The binder covers a mostly helical surface, with a few adjoining loops, on the epoxyqueuosine reductase QueH from Candidatus Komeilibacteria. The patch mixes hydrophobic, polar and charged side chains.

Target sequence: MVKNQEKMLLHTCCAPCAIFVVQQLVEHYDLTIFFYNPNIQPDQEYQKRKAEVVNWAQKINIKIVESDYDVASWQQIINGHEDDHEGGGRCSLCFQLRLSKTAEYAQQHNYDIFTTTMSISPHKNAVVLNGIGEQASKEWQIKYLPADWKKQDGFKKAVVLSKEANFYRQDYCGCLYSLQESKSRRTLKEKYEII

The starting binder is a nanobody of 117 residues: QVQLQESGGGLVQAGGSLRLSCKASGIESSHYTVTWYRQAPGKERELVALIIIEDNTYTVDSVKGRFTISRDNVQNTVYLEMNNLKPEDTAVYYCNAFLLREFAAYWGQGTQVTVSS

This is the structural model for those sequences.
């Protein structure tokens, strides 16, 4: 085991999002998965996605932290943004909550660096995500690893790995408002990889 | 108590310019995200621009090149410079601040921008 690897906290939205990203990180960091996604609804979907991440992390011997399912805090933050299009104001607030909580946990538990799987999704703006991560880094005094996991066919590679692992096929990012928008979409590729 | 106050709205002719201000008070942290939204009558509230630490900014395509967001940390104020205004820019403009340590978002009351043709 490498003795000088930095301790990294990886915010993880789901197993399909994480499988490629973990492969990029596991040889360079002492990696822990952080599952904090109060946006995922209904509860059955939340439990299904959480259970898959937990089971997968155990199989690959990666540590995992399961954080609170605090739907009420999420709803208060996105109040007034229910009708925003995916990638707009609701999603920006959702990213801010999830990345700020990740940075807080990392600081409180002596991690060296944090990052997120979220930029693997073609529907999530990596510039916005990385800006929020850098702000959280300054606020909590924890290093942030900026990344755009979509680059160099990262999204396609994640899809291939997810199919090989027989992961649950998701058809919306997780919140009920994005589910309504997703139902008006027809592409299997977009539905499978909404994260 | 955190409070945000927008100002600088008004009536302007198409092609004109306005500068909106979002002044924050009651914030102890020096680091918070500010986002400008707008809501036209009968329409959904939409993101216009956001500013994060340093020079990291994002503007939506419909206003790219016309609107610029900036921050004055001494005055605790975020600006939205709106140039070459069009009638479709008519809306109530709101600022929102996300305070990372509080895990909380705060809204201003909004300022009306009306662009006549």
């Amino acid at each position: 085991m490498v003795k000088n690897q930095e301790k990294m906290l990886l915010h993880t939205c789901c197993a399909p999002c994480a499988i490629f990203v973990v492969q990029q990180l596991v040889e360079h960091y002492d990696l822990t998965i952080f599952f904090y996604n109060p946006n995922i609804q209904p509860d059955q979907e939340y439990q299904k996605r959480k259970a898959e991440v937990v089971n997968w992390a155990q199989k690959i011997n990666i540590k995992i932290v399961e954080s609170d399912y605090d739907v009420a805090s999420w709803q208060q933050i996105i109040n007034g943004h229910e009708d925003d299009h995916e990638g707009g104001g609701r999603c920006s607030l959702c990213f801010q909550l999830r990345l700020s909580k990740t940075a807080e946990y990392a600081q409180q538990h002596n991690y060296d660096i944090f990052t997120t799987t979220m930029s693997i999704s073609p529907h999530k703006n990596a510039v916005v995500l990385n800006g929020i991560g850098e702000q959280a880094s300054k606020e909590w005094q924890i290093k942030y690893l900026p990344a755009d996991w979509k680059k160099q066919d990262g999204f396609k590679k994640a899809v291939v790995l997810s199919k090989e692992a027989n992961f649950y096929r998701q058809d919306y990012c997780g919140c009920l408002y994005s589910l309504q928008e997703s139902k008006s979409r027809r592409t299997l590729k977009e539905k499978y990889e909404i994260i | 108590q955190v409070q945000l106050q927008e100002s600088g709205g008004g009536l302007v002719q198409a092609g004109g310019s306005l500068r909106l201000s979002c002044k924050a008070s009651g914030i102890e942290s020096s680091h918070y995200t500010v986002t400008w939204y707008r809501q036209a009558p009968g329409k959904e509230r939409e993101l216009v621009a956001l500013i994060i630490i340093e020079d990291n900014t994002y503007t939506v395509d419909s206003v790219k090149g016309r609107f610029t967001i900036s921050r004055d940390n001494v005055q605790n104020t975020v600006y939205l410079e709106m140039n070459n205004l069009k009638p479709e820019d008519t809306a109530v403009y709101y600022c929102n601040a996300f305070l990372l340590r509080e895990f909380a978002a705060y809204w201003g009351q909004g300022t009306q921008v009306t662009v006549s043709s």

Every structure here is a computed model, and every outcome is a prediction drawn from such models, not a measurement. Numbering runs sequentially along each chain and follows no antibody scheme. Each candidate makes replacements in the baseline, the best binder so far, whose three binding loops are called CDR1, CDR2 and CDR3.

## Candidate 1: Arg101→His

Binder Arg101, in CDR3, lies against target Glu139 and Trp140, forming a salt bridge with the glutamate and a hydrogen bond to its backbone. Would Arg101→His likely compromise the binder's hold?

Result: Yes, the predicted hold weakens, and the baseline stays. The model yields no reliable pose, but histidine, shorter and mostly uncharged, may be unable to engage Glu139 as arginine does.

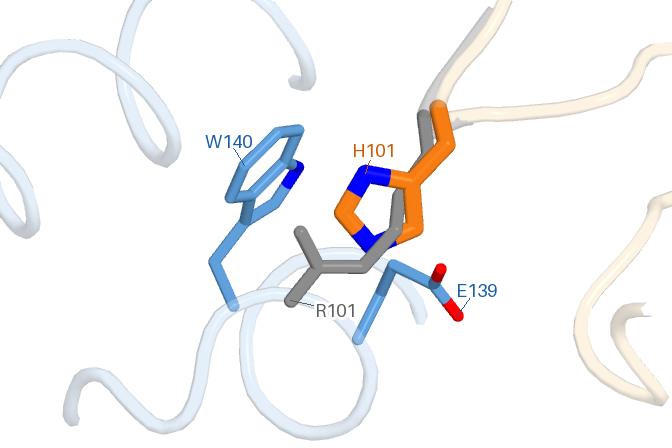
Arg101→His beside target Glu139 and Trp140, with the old side chain gray, the new one orange and target residues blue. Each close-up shows one of several predicted models, with close polar atoms joined by dashes; the text counts only contacts that most of the models share.

## Candidate 2: Ile53→Tyr/Phe103→His

Binder Ile53, in CDR2, touches target Glu134, Gln135 and Lys138. In CDR3, Phe103 meets target Leu97, Ser100, Lys101, Glu104 and Trp140. Is Ile53→Tyr/Phe103→His bad news for binding?

Result: No, good news: predicted binding rises, and both replacements enter the baseline. Tyr53 hydrogen-bonds to target Lys138, and His103 to target Ser100 and Glu104, although two hydrogen bonds elsewhere disappear. Polar rings plausibly suit these polar neighbors, but neither replacement can be credited alone.

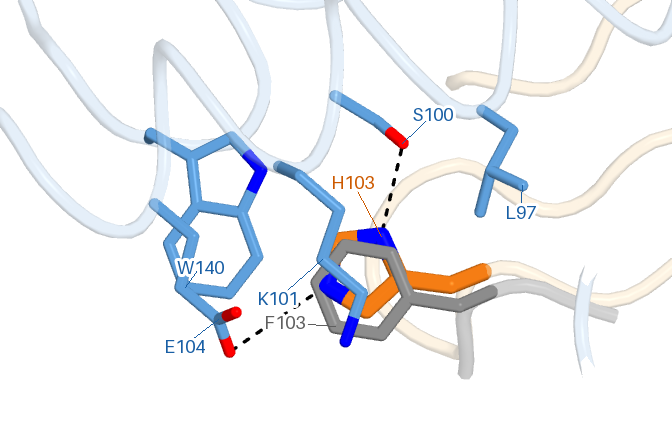
Phe103→His among target Leu97, Ser100, Lys101, Glu104 and Trp140.

## Candidate 3: Phe98→Tyr/Leu100→Asp

In CDR3, Phe98 rests on target Ile77, Leu93, Gln96 and Leu97, while binder Leu100 contacts target Ser100, Gln135, Ala136 and Glu139. Does Phe98→Tyr/Leu100→Asp weaken binding?

Result: Yes, predicted binding falls sharply, and the pair is dropped. No dependable pose emerges. Placing a negative charge near target Glu139 could be costly, though the tyrosine may contribute too.

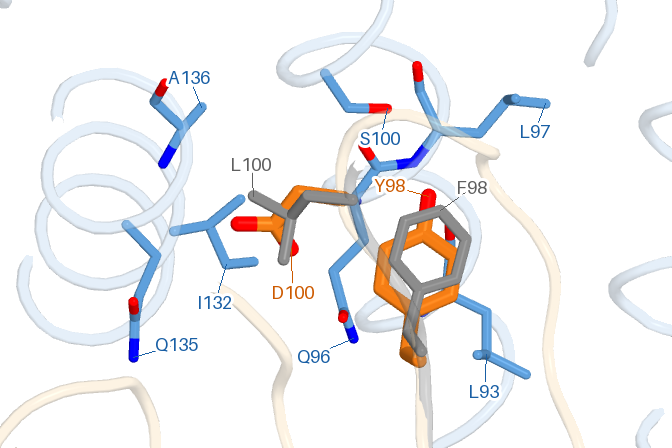
Phe98→Tyr/Leu100→Asp laid onto the earlier design's pose, with target Leu93, Gln96, Leu97, Ser100, Ile132, Gln135 and Ala136.

## Candidate 4: Ile52→Phe

Binder Ile52, in CDR2, touches target Val128, Gly131, Ile132 and Gln135, and its backbone hydrogen-bonds to that glutamine. The bar is a binder at least as good as the baseline. Does Ile52→Phe clear it?

Result: Yes, it is predicted to surpass it by far, and becomes the baseline. Phe52 settles on target Gly131 and Ile132, while the binder's framework gains contacts with target Gly89 and Leu93. Glycine has no side chain, so it probably leaves room for a flat ring against the helix.

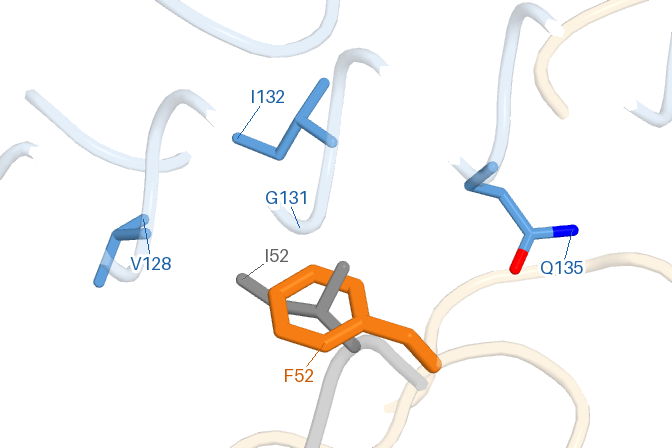
Ile52→Phe with target Val128, Gly131, Ile132 and Gln135.

## Candidate 5: Thr33→Val

Binder Thr33, in CDR1, sits against target Gln96 and hydrogen-bonds to it. Would Thr33→Val likely loosen the binder's hold?

Result: Unlikely; the hold is predicted to tighten, and valine is carried forward. It nestles against target Gln96 and Gln135. The hydrogen bond goes, as does binder Arg101's salt bridge. Valine swaps a hydroxyl for a methyl, suggesting that nonpolar fit matters more here than the bond.

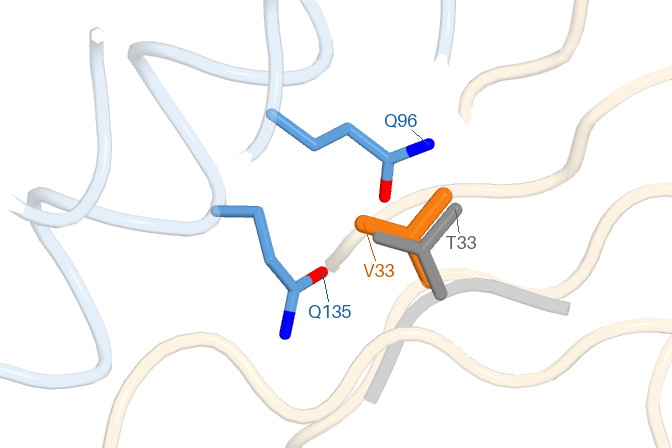
Thr33→Val beside target Gln96 and Gln135.

## Candidate 6: Thr57→Ser/Phe98→Tyr

Binder Thr57, in CDR2, has no consistent contact with the target, while Phe98 lies on target Ile77, Gln96 and Leu97. Does Thr57→Ser/Phe98→Tyr spell trouble for binding?

Result: Yes, predicted binding suffers, and the baseline stands. Ser57 also lacks a steady partner, and Tyr98 loses target Leu97. A hydroxyl in largely hydrophobic surroundings is the likelier cause, though it is not tested alone.

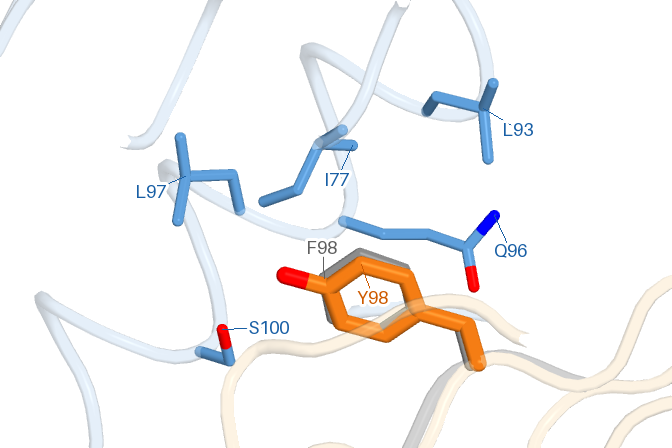
Phe98→Tyr among target Ile77, Leu93, Gln96, Leu97 and Ser100.

## Candidate 7: His31→Thr/Tyr32→Leu

In CDR1, His31 leans on target Glu139, and binder Tyr32 only grazes target Gln135 and Glu139. Does His31→Thr/Tyr32→Leu weaken binding?

Result: No, predicted binding looks about the same, so the baseline is kept. Both new side chains brush target Gln135, and Thr31 also skims Glu139. Such light contact before and after may explain why little changes.

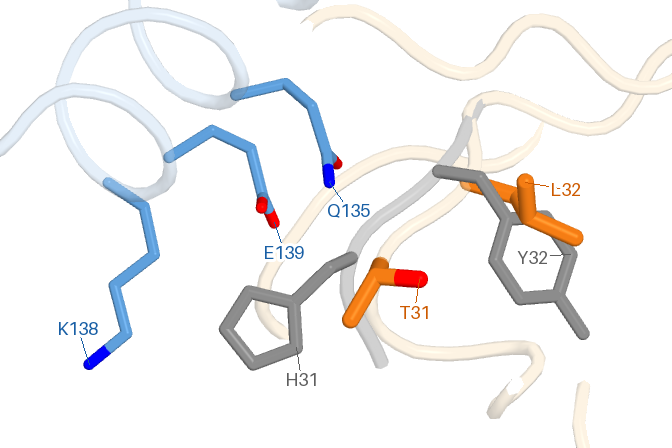
His31→Thr/Tyr32→Leu near target Gln135, Lys138 and Glu139.

## Candidate 8: Val33→Leu/His103→Leu

Binder Val33 contacts target Gln96 and Gln135. Binder His103 hydrogen-bonds to target Ser100 and Glu104 and touches Lys101 and Trp140. Does Val33→Leu/His103→Leu at least match the baseline?

Result: No, it is predicted to fall far short and is set aside. Leu33 additionally reaches target Ile132, while Leu103 touches only target Leu97. The lost hydrogen bonds, crowding at position 33, or both could be responsible.

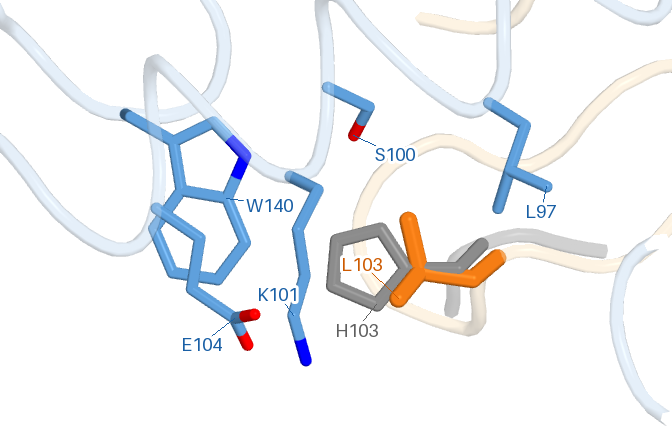
His103→Leu with target Leu97, Ser100, Lys101, Glu104 and Trp140.

## Candidate 9: Leu100→Phe

Binder Leu100 now lies against target Ser100, Gln135, Ala136 and Trp140. Would Leu100→Phe likely compromise the hold?

Result: Unlikely; the modeled hold stays about the same, and the baseline is unchanged. Phe100 gives up target Trp140 but adds Gln96, Ile132 and Glu139, and its backbone hydrogen-bonds to target Ser100. Binder Arg101 regains its salt bridge, while binder His31 loses target Glu139. These gains and losses may offset each other.

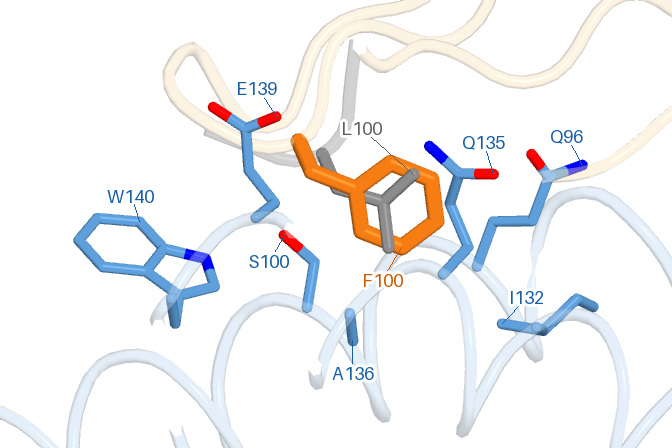
Leu100→Phe among target Gln96, Ser100, Ile132, Gln135, Ala136, Glu139 and Trp140.

## Candidate 10: Phe52→Gln/Tyr58→Trp

Binder Phe52 covers target Gly131 and Ile132. Also in CDR2, Tyr58 hydrogen-bonds to target Asn125 and rests on it, Val127 and Val128. Is Phe52→Gln/Tyr58→Trp bad news for binding?

Result: Yes, predicted binding suffers badly, and neither replacement is kept. The model cannot place this binder with confidence. Glutamine removes a hydrophobic ring, and tryptophan adds bulk while lacking tyrosine's hydroxyl, so either could be at fault.

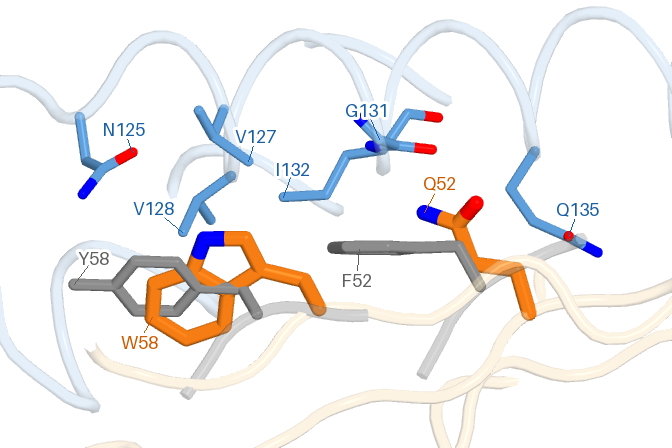
Phe52→Gln/Tyr58→Trp with target Asn125, Val127, Val128, Gly131, Ile132 and Gln135.

## Candidate 11: Arg101→Lys

Binder Arg101 lies along target Glu139 and Trp140 and hydrogen-bonds to the glutamate's backbone. Does Arg101→Lys weaken binding?

Result: No, computed binding looks unaffected, and arginine stays in the baseline. Lysine reproduces the same contacts. Given the poorer result with histidine, this position seems to favor a long, flexible, positive side chain.

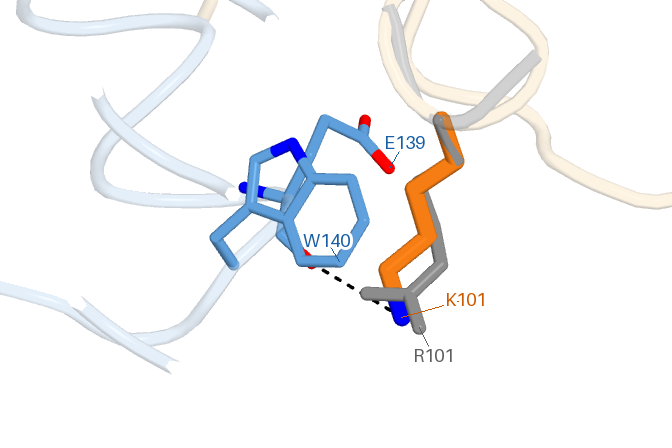
Arg101→Lys beside target Glu139 and Trp140.

## Candidate 12: Phe98→Trp

Binder Phe98 presses against target Ile77, Gln96 and Leu97. Does Phe98→Trp clear the bar set by the baseline?

Result: No, its predicted binding falls far short, so phenylalanine remains. Trp98 keeps those partners and adds a hydrogen bond to target Ser100, so its own contacts do not explain the drop. Binder His31, Leu47 and Leu100 lose contacts, hinting that the larger ring shifts the binder's seating.

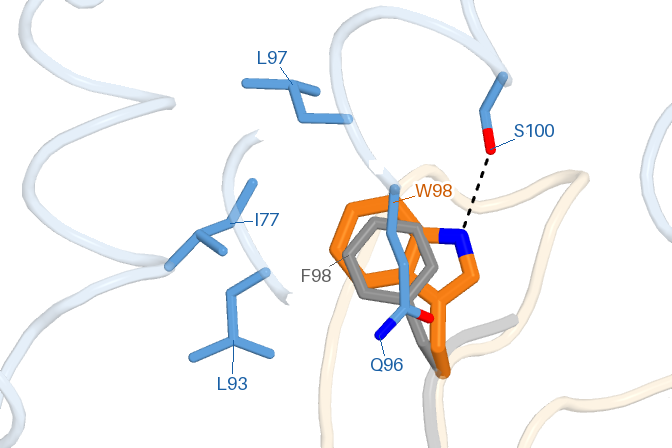
Phe98→Trp among target Ile77, Leu93, Gln96, Leu97 and Ser100.

## Candidate 13: Thr35→Gln

Binder Thr35, in CDR1, scarcely reaches target Gln96. Would Thr35→Gln likely loosen the binder's grip?

Result: Unlikely; the grip is expected to stay much the same, and the baseline stands. Gln35 hydrogen-bonds to target Ser92, and binder Trp107 picks up target Leu93. The new bond may only repay the cost of taking polar groups out of water.

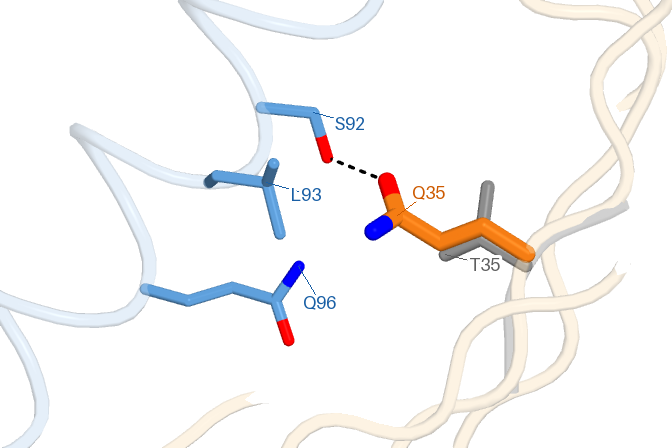
Thr35→Gln near target Ser92, Leu93 and Gln96.

## Candidate 14: Val33→Gly

Binder Val33 fits against target Gln96 and Gln135. Is Val33→Gly bad news for binding?

Result: Yes, predicted binding suffers greatly, and valine is retained. Gly33 makes only faint contact with target Gln135, and binder Tyr53 loses its backbone hydrogen bond to that residue. Removing the side chain probably leaves a gap and makes the loop more flexible.

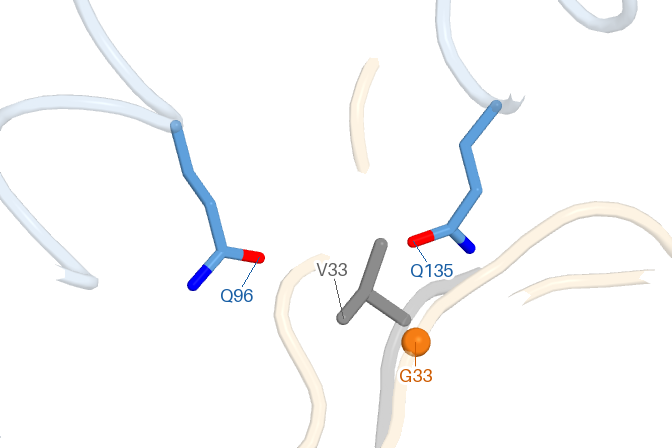
Val33→Gly beside target Gln96 and Gln135.

## Candidate 15: Phe52→Ser

The ring of binder Phe52 lies over target Gly131 and Ile132. Does Phe52→Ser weaken binding?

Result: Yes, the predicted loss is large, and the baseline stays. Ser52 touches only target Gly131, and binder Tyr58 loses its hydrogen bond to target Asn125. Small, polar serine probably cannot cover this stretch of helix, which fits the order of phenylalanine first and smaller side chains well behind.

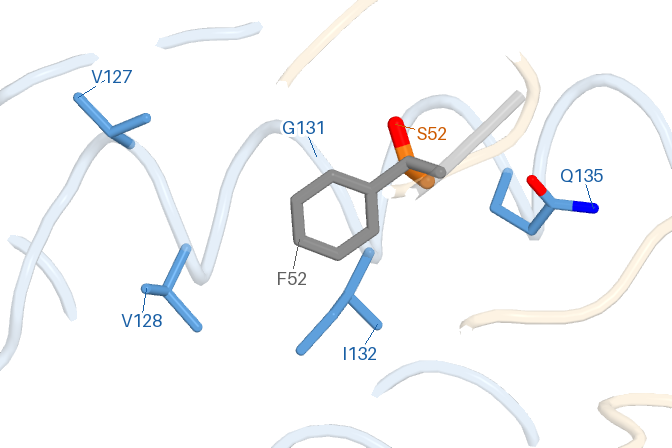
Phe52→Ser with target Val127, Val128, Gly131, Ile132 and Gln135.

## Candidate 16: His31→Thr/Leu100→Phe

Binder His31 touches target Glu139, and binder Leu100 meets target Ser100, Gln135, Ala136 and Trp140. Is His31→Thr/Leu100→Phe at least as good as the baseline?

Result: Yes, it is predicted to surpass it, and both replacements are carried forward. Thr31 hydrogen-bonds to target Gln135 and Glu139. Phe100 makes the same broad contacts as in candidate 9, and binder Arg101's salt bridge returns.

Phe100 alone changes little, as does Thr31 paired with Leu32. One reading is that threonine engages target Glu139 in an arrangement where histidine loses it. Thr31 is not tested by itself, so cooperation between the two remains an inference.

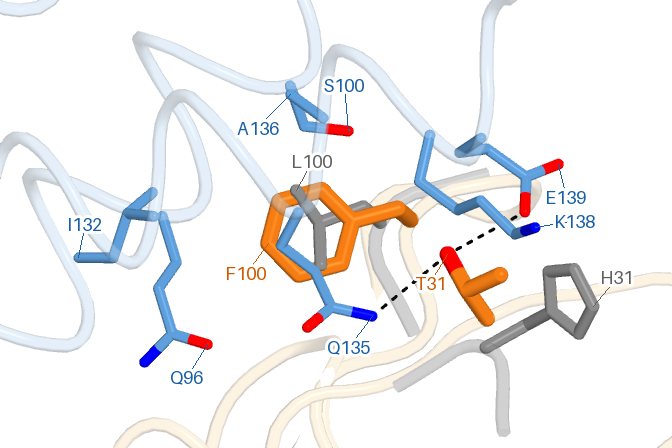
His31→Thr/Leu100→Phe with target Gln96, Ser100, Ile132, Gln135, Ala136, Lys138 and Glu139.

## Candidate 17: Phe100→Pro

Binder Phe100 spans target Gln96, Ser100, Ile132, Gln135, Ala136 and Glu139, with a backbone hydrogen bond to Ser100. Would Phe100→Pro likely compromise the hold?

Result: Yes, the predicted hold weakens severely, and proline is not kept. Pro100 touches target Glu139 and forms a backbone hydrogen bond to Trp140, but the other contacts vanish, along with binder Arg101's salt bridge. Proline probably both vacates the ring's space and reshapes CDR3.

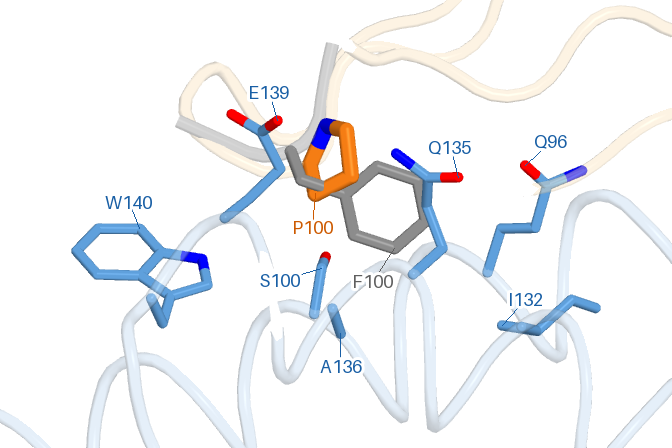
Phe100→Pro among target Gln96, Ser100, Ile132, Gln135, Ala136, Glu139 and Trp140.

## The resulting design

Candidate 16 is the best overall and is predicted to bind far better than the starting nanobody. It carries His31→Thr/Thr33→Val/Ile52→Phe/Ile53→Tyr/Leu100→Phe/Phe103→His.

Its sequence: QVQLQESGGGLVQAGGSLRLSCKASGIESSTYVVTWYRQAPGKERELVALIFYEDNTYTVDSVKGRFTISRDNVQNTVYLEMNNLKPEDTAVYYCNAFLFREHAAYWGQGTQVTVSS

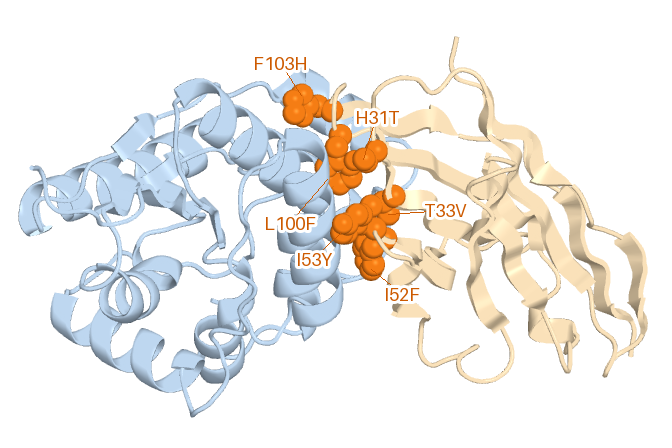
The whole final complex, with the target pale blue, the binder pale orange and side chains that differ from the start as orange spheres.

## What this target wants

The predictions favor closely fitted nonpolar side chains at the core of the interface. The clearest cases are binder Phe52 over target Gly131 and Ile132, binder Val33 against target Gln96 and Gln135, and binder Phe98 on target Ile77, Gln96 and Leu97. Binder position 100 accepts leucine or phenylalanine, and the best design pairs phenylalanine with Thr31.

Around that core, they favor polar groups with partners within reach: binder Thr31 for target Gln135 and Glu139, and arginine or lysine at binder position 101 for target Glu139 and Trp140. Binder Tyr53, beside target Lys138, and binder His103, bonded to target Ser100 and Glu104, are supported as a pair.

They disfavor stripping positions 33 or 52 down to glycine or serine respectively, enlarging 98 to tryptophan, and placing proline at 100 or histidine at 101. Tyrosine at 98, aspartate at 100 and leucine at 103 are also suspect, though each appears only alongside another replacement. An added hydrogen bond does not by itself promise stronger predicted binding, because the side chain must also fit its site.